# Shaping a nanobody against a ComFB family protein

Our target was a late competence development protein of the ComFB family, from Eubacteriales, possibly a single domain of it. The site was a helical surface with hydrophobic side chains among charged and polar ones.

The target sequence: MQLKNYMEEVVASVIKRVLKDANCCTCEKCINDVTAIALNNLPPRYIVTEEGELYLKFREIQQQYEVDAIAAILRAAEIVKKNPRHA

The starting nanobody: QVQLQESGGGLVQAGESLRLSCAASGGTSGIILMGWFRQAPGKEREFVASISVSSGRTYAMDFVKGRFTISRDNSKNTLYLQMNSLKPEDTAVYYCAAFRRLFDGSGEEIEVYWGQGTQVTVSS

Predicted structure:
């Protein structure tokens, strides 16, 4: 079991759908740029055990983290749209 | 399933206020976040502000901070955007959006539903 920030999974699970609706490019570079900006603006949720992961998947906690992630992605997408790093 | 109807747009003078409304109906169970986007002529649609359905927490872009206030009436399933101190650069079609989670607790995808939009025009 390795240390991980659970918010990486949350962001990854919603990012492609959110970027499409925010009219932001979904290429690998743009996804990585948006992910980095979003994660840097989200409180991390580090876990090291499967019990910790199961707790974070509890319905109300998971929904709160998803909403926070979507909002962070939307803000990050506006930043990336103005300065895309892809050709 | 989710149906969104915007209203409250119109033509106003710079410095005036408008209040947009968005009524949500249909299969509204599972909506976790609602928000406003706008699209000016010849530009891409951009995020303006959003509000969490469960907590009421709001998220807004800096360009509207202090001028626009997003709110929601849980009893009516209605989203609002109070727009004060309007500027000509606020001229756009404003769209209501609802983010809905498809499944409780597993394998979930987020669906996004859009209204048809309401025109806001701010003359100088």
């Amino acid at each position: 079991m390795q240390l991980k920030n659970y918010m990486e999974e949350v962001v990854a699970s919603v990012i492609k759908r959110v970027l499409k609706d925010a009219n932001c490019c979904t290429c690998e570079k743009c996804i990585n740029d948006v992910t980095a900006i979003a994660l840097n603006n989200l409180p991390p949720r580090y876990i090291v055990t499967e019990e910790g992961e199961l707790y974070l998947k509890f319905r109300e906690i998971q929904q709160q983290y998803e909403v926070d992630a979507i909002a962070a992605i939307l803000r990050a997408a506006e930043i990336v749209k103005k300065n895309p790093r892809h050709a | 399933q989710v149906q969104l109807q915007e209203s409250g747009g119109g033509l106003v003078q710079a410095g005036e206020s408008l209040r947009l409304s968005c009524a949500a109906s249909g299969g509204t169970s599972g909506i976790i976040l609602m928000g406003w986007f706008r699209q000016a002529p010849g530009k891409e649609r951009e995020f303006v502000a959003s509000i969490s359905v469960s907590s009421g927490r709001t998220y807004a872009m800096d360009f509207v901070k202090g001028r626009f206030t997003i709110s929601r009436d849980n009893s009516k399933n209605t989203l609002y955007l109070q727009m004060n101190s309007l500027k000509p650069e606020d001229t756009a079609v404003y769209y209501c959006a609802a983010f809905r989670r498809l499944f409780d607790g597993s394998g979930e995808e987020i669906e996004v539903y859009w209204g048809q939009g309401t025109q806001v025009t701010v003359s100088s």

Every structure and outcome here was a model's prediction, and experiments might tell a different story. Residues were numbered sequentially along each chain, with no antibody scheme. Each variant was built on and compared with the parent sequence, meaning the best design up to that point.

## The CDR loops around target I70 and L74

We began with S52->M + I110->Y. The binder's S52, in CDR2, grazed target V67, while I110, in CDR3, rested on target I70. The predicted takeaway was that binding deteriorated. The model could not place the binder reliably. Both side chains had grown, so crowding was plausible at either position.

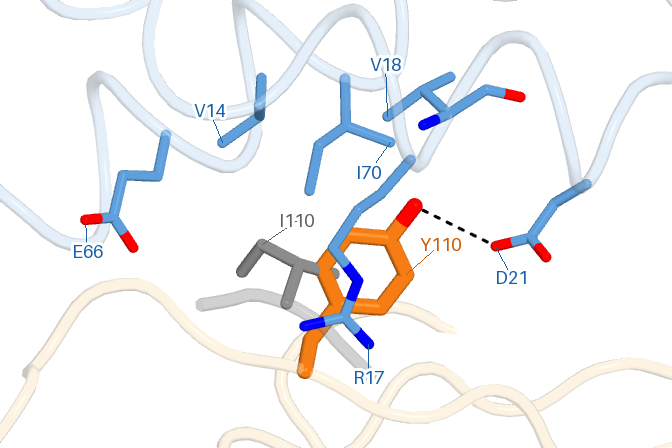
I110->Y near target E66 and I70, with the old side chain gray, the new one orange and target residues blue. Only one of the repeated predictions is pictured each time, with dashes for its possible hydrogen bonds; the text follows the consensus of the predictions, so the two can differ.

Next came F99->V, in CDR3, where the phenyl ring lay against target I70 and L74. Against the parent sequence, this was predicted to be a much poorer binder. No dependable pose emerged. Valine is hydrophobic too, but it probably lacked the ring's reach and breadth.

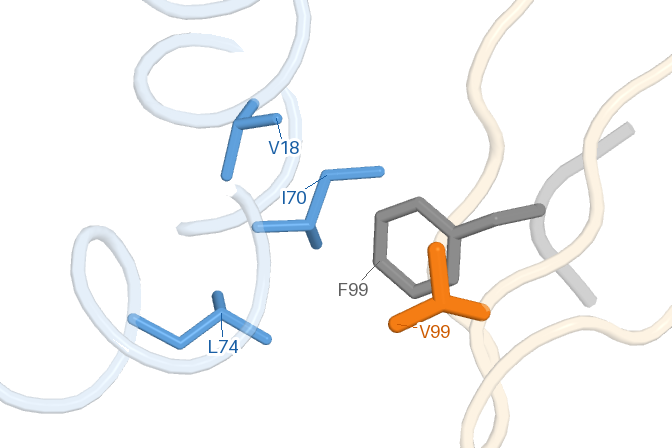
F99->V with target V18, I70 and L74.

Then we had I32->F + F99->I + V112->Y. I32, in CDR1, touched target Q63 and V67, F99 covered I70 and L74, and V112, in CDR3, leaned on D21. Grafting these onto the parent sequence greatly loosened its predicted grip. The pose was uncertain. Losing the ring at 99 might have sufficed, though the other edits could have contributed.

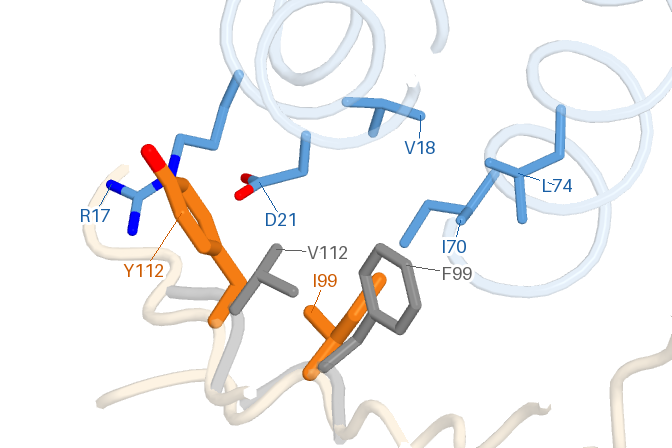
V112->Y and F99->I, laid onto the parent's pose, with target R17, D21, I70 and L74.

E108->P replaced a CDR3 glutamate that sat close to the target's E66, acid beside acid. Here the modelled binding improved. Proline only brushed E66, and the binder's E111 gained a salt bridge to target R17. Relief of charge repulsion was a likely reason, and proline may also have stiffened the loop. This became the parent sequence.

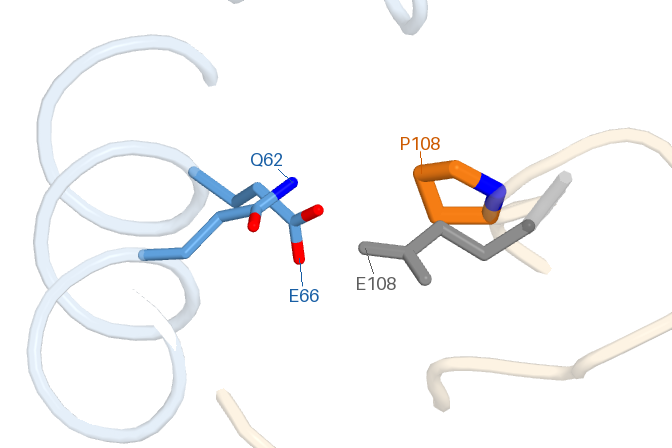
E108->P with target Q62 and E66.

In I32->L + F99->L, leucine replaced both the isoleucine on target V67 and the ring on I70 and L74. The result was predicted to be a far weaker binder than the parent sequence. The model settled on no convincing arrangement. With both positions still hydrophobic, I took this to suggest that shape mattered.

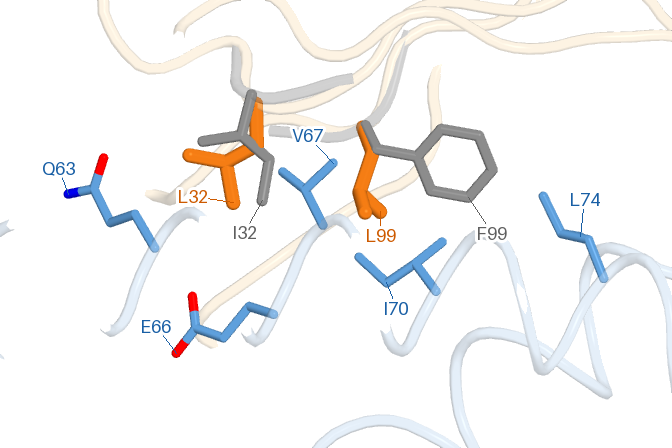
I32->L and F99->L, laid onto the parent's pose, with target V67, I70 and L74.

## The polar rim and the approach to target D68

S54->R + F103->Y changed a CDR2 serine that skimmed target Q64 and a CDR3 residue with no lasting contact. Adding the pair tightened the predicted grip. R54 lightly touched target E60 and Q63, and Y103 grazed R59 and Q63, while the binder's R101 left Q63 and E111 lost its bridge to R17. Arginine may have suited the acidic E60, but such faint contacts explained little. Both edits were carried forward.

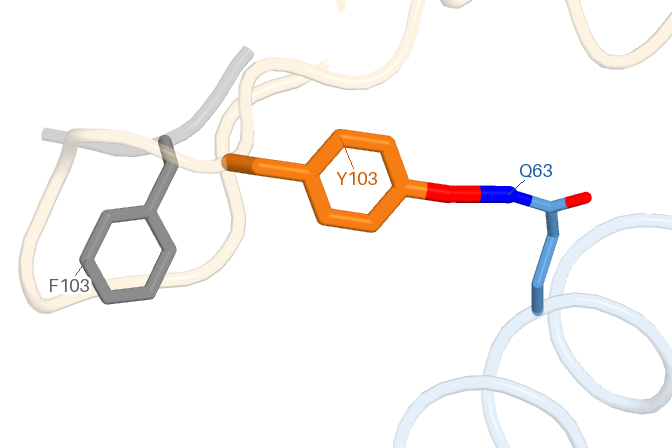
F103->Y with target Q63.

S29->D altered a CDR1 residue that had no regular contact with the target. The computed binding held about steady. The aspartate found no partner either, as one might expect away from the interface, and the parent sequence stayed.

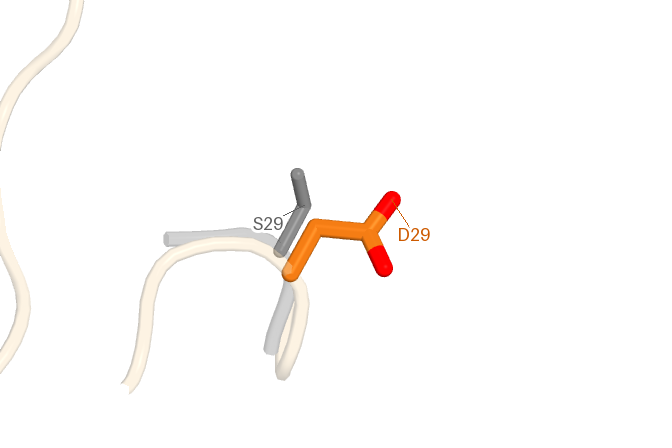
S29->D, with no target residue close enough to draw.

Now consider R54->E + Y59->F, both in CDR2. R54 had brushed target E60 and Q63, and Y59 had rested on V67 and A71 while hydrogen bonding to D68. Compared with the parent sequence, this was a much poorer binder in prediction. E54 made no stable contact, and F59 kept only A71. The missing hydroxyl and a new acid near E60 were both plausible costs.

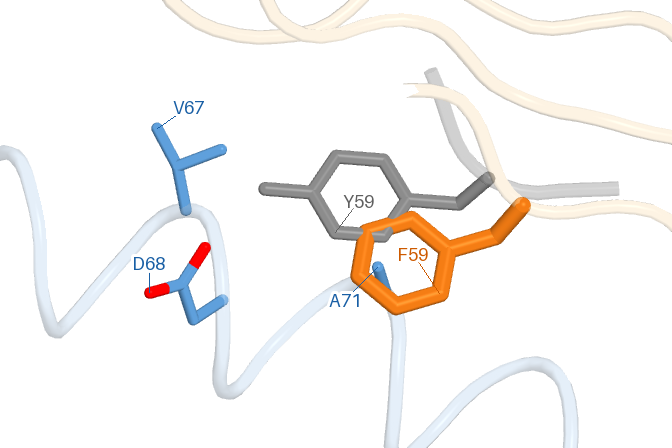
Y59->F with target V67, D68 and A71.

S52->N + F99->R replaced the serine at the edge of target V67 and the ring over I70 and L74. Together they sharply weakened the modelled grip. No trustworthy pose remained. A charge would be ill suited to that hydrophobic patch, although its effect was not isolated.

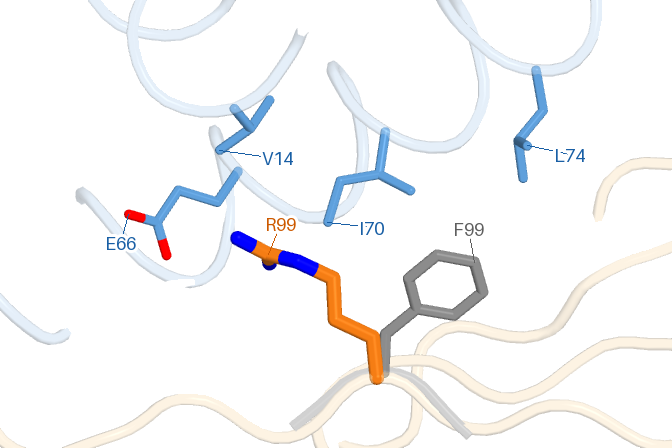
F99->R, laid onto the parent's pose, with target V14, E66, I70 and L74.

S52->R changed only that serine beside target V67. The takeaway was a steep fall in predicted binding. The binder could not be positioned with confidence. Target D68 was nearby to pair with a positive charge, but arginine was probably too large for the space.

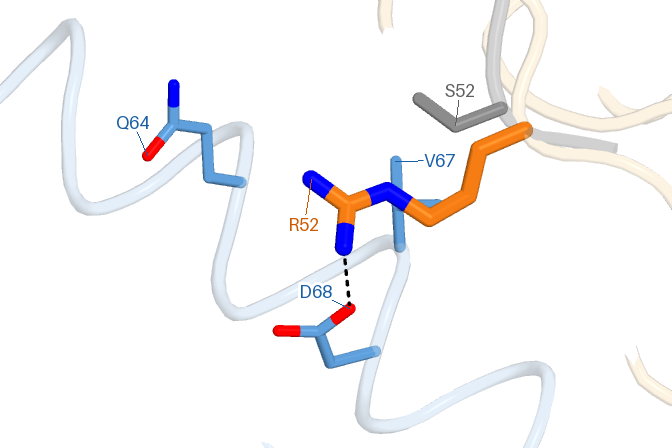
S52->R with target Q64, V67 and D68.

S52->N + Y59->F + R101->K combined the same serine, the tyrosine bonded to target D68, and a CDR3 arginine that lay along target E66 and formed a salt bridge with it. Against the parent sequence, the model expected a poorer binder. N52 packed against V67 and hydrogen bonded to D68, F59 touched A71 and A72, and K101 kept the bridge without the packing. The binder's W114 also lost its hydrogen bond to target D21. Asparagine may have partly replaced the tyrosine's bond.

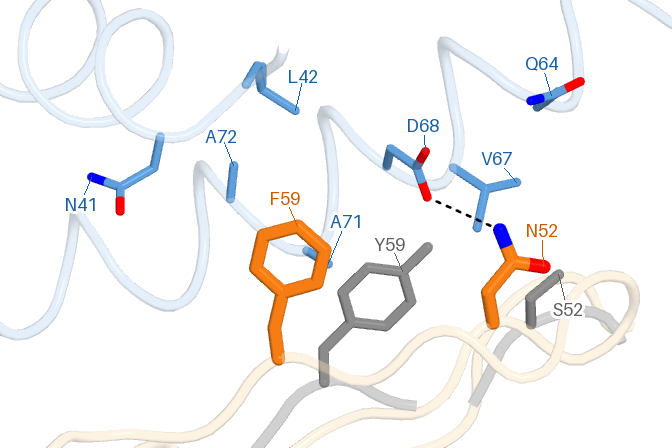
Y59->F and S52->N with target Q64, V67, D68, A71 and A72.

R54->W + Y59->F + P108->I replaced the arginine near target E60 and Q63, the tyrosine on V67, D68 and A71, and the proline, which by then touched S13. Grafting them on loosened the predicted grip considerably. W54 skimmed Q63, F59 retained only A71, I108 met E66, and the binder's I32 lost Q63. Every variant with Y59->F had fared worse, which pointed toward the hydroxyl, but that edit never came alone.

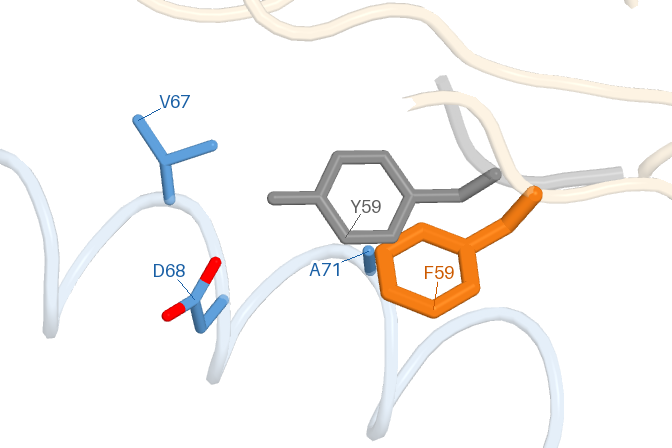
Y59->F with target V67, D68 and A71.

## CDR1 at target V67, and CDR3 at R17 and D21

I32->D put an acid where isoleucine had packed against target Q63 and V67. Predicted binding deteriorated severely. The model offered no reliable pose. Aspartate probably gave up hydrophobic contact while bringing negative charge toward target E66.

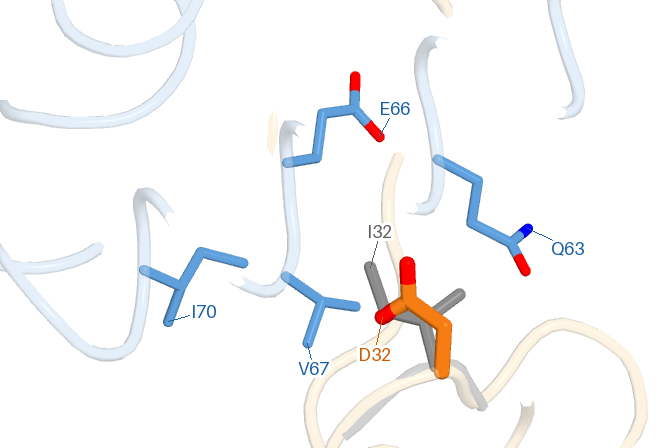
I32->D, laid onto the parent's pose, with target Q63, E66, V67 and I70.

I32->L swapped that same residue, on target Q63 and V67, for its isomer. This was predicted to leave a weaker binder than the parent sequence. Leucine reached the same partners, so the contacts did not explain the loss. Perhaps isoleucine's branching next to the backbone fitted better.

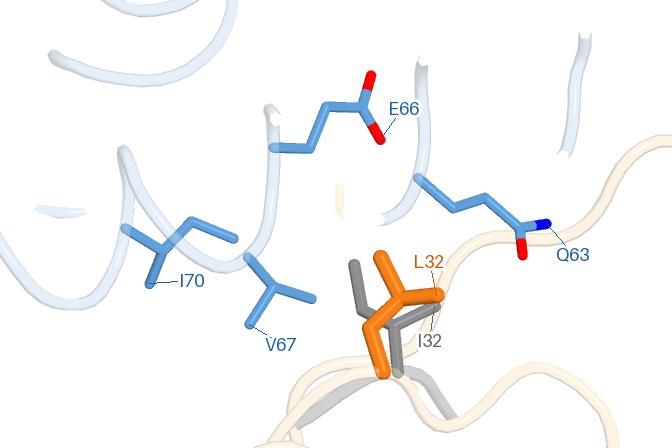
I32->L with target Q63, E66, V67 and I70.

E109->D + E111->R + V112->M reworked the end of CDR3. E109 had no consistent contact, E111 grazed target R17, and V112 lay on R17 and D21. These edits strengthened the modelled grip. D109 brushed R17, and M112 packed on D21 and A22, with a backbone hydrogen bond to D21. The binder's W114 traded its earlier D21 contacts for a bond to that residue's backbone, and R45 lost its own bond there. The new fit at 112 may have outweighed placing R111 beside the positive R17, but no edit could be credited separately. All three entered the parent sequence.

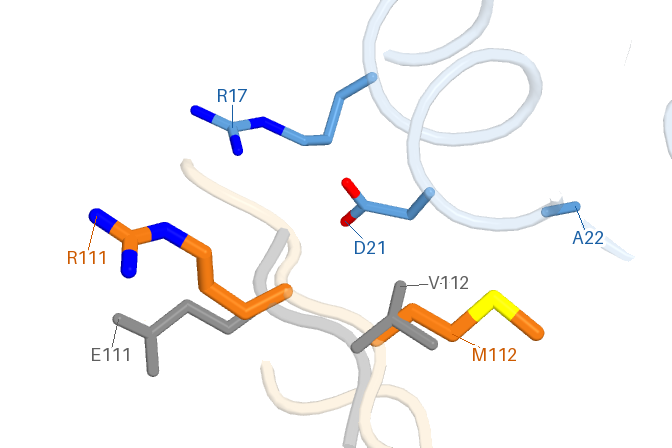
V112->M and E111->R with target R17, D21 and A22.

L33->M changed a CDR1 leucine lying on target V67 and I70. The takeaway was better predicted binding. Methionine kept both partners. Elsewhere the binder's S52 gained a hydrogen bond to target Q64, D109 a salt bridge to R17, and F47 contact with R75, while Y103 left R59. The flexible side chain may have let the whole face settle more closely. This edit was kept.

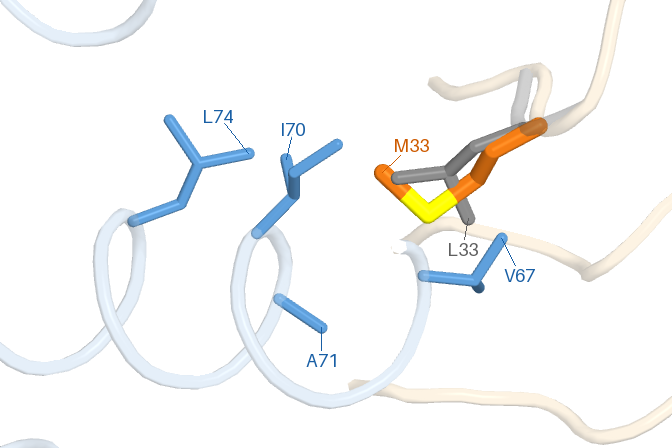
L33->M with target V67, I70, A71 and L74.

I32->Y + F99->G + M112->S replaced the residues on target Q63 and V67, on I70 and L74, and on D21 and A22, respectively. Relative to the parent sequence, the prediction was a far poorer binder. No credible pose was found. Glycine presumably left the hydrophobic patch uncovered, though any of the edits could have hurt.

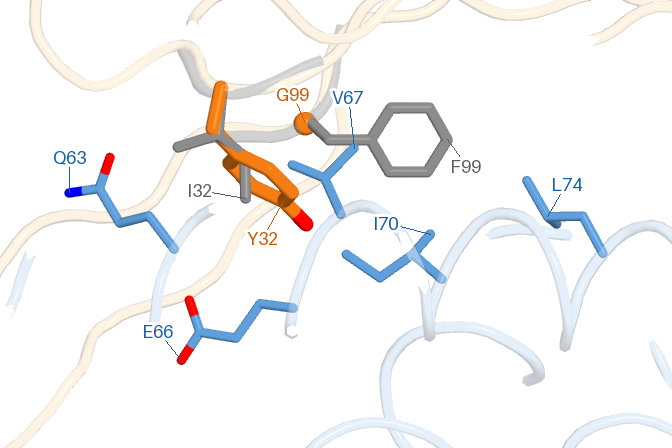
I32->Y and F99->G, laid onto the parent's pose, with target Q63, V67, I70 and L74.

In I32->V + R54->V + S55->N, the old residues had packed on target Q63 and V67, grazed E60, and hydrogen bonded to Q64, in that order. Grafting the set left the predicted grip essentially unchanged. V32 kept V67, V54 met Q63 and Q64, and N55 preserved the Q64 bond and added packing, while D109 lost its bridge to R17. Gains and losses may have cancelled, and the parent sequence stayed.

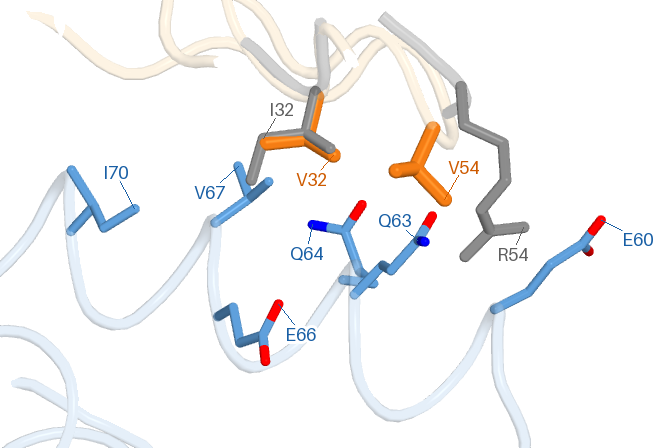
I32->V and R54->V with target E60, Q63, Q64 and V67.

## The whole interface

The best design carried L33->M + S54->R + F103->Y + E108->P + E109->D + E111->R + V112->M. It was predicted to bind far better than the start, with a confidently modelled interface.

Its sequence: QVQLQESGGGLVQAGESLRLSCAASGGTSGIIMMGWFRQAPGKEREFVASISVRSGRTYAMDFVKGRFTISRDNSKNTLYLQMNSLKPEDTAVYYCAAFRRLYDGSGPDIRMYWGQGTQVTVSS

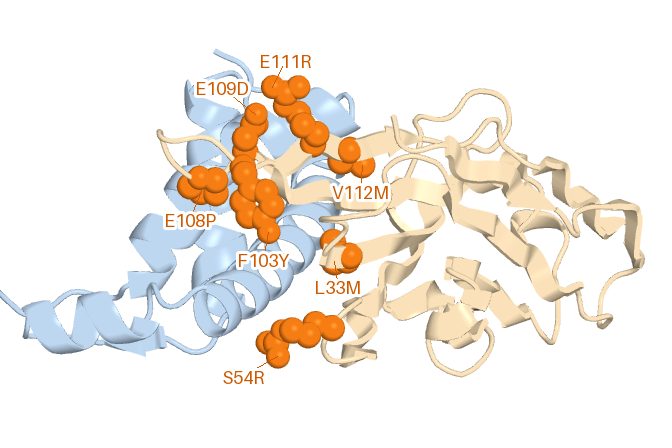
The final complex, with the target pale blue, the binder pale orange and side chains that differ from the start as orange spheres.

So what did this target want? The predictions favored hydrophobic cover for target V67, I70 and L74. That meant phenylalanine at binder position 99, methionine at 33, and isoleucine at 32, where valine was tolerated alongside other edits. The binder's I110 and framework residues F37 and F47 completed the cover.

Around it, the best model used matched polar partners: binder Y59 and R57 for target D68, S52 and S55 for Q64, R101 for E66, D62 for R75, and D109 for R17. M112 and W114 held the edge at target D21. Most of these were never tested singly.

The predictions favored proline over glutamate at 108, near target E66. They argued against replacing F99, against aspartate or leucine at 32 and against bulk at 52, and, less firmly, against removing the hydroxyl of Y59.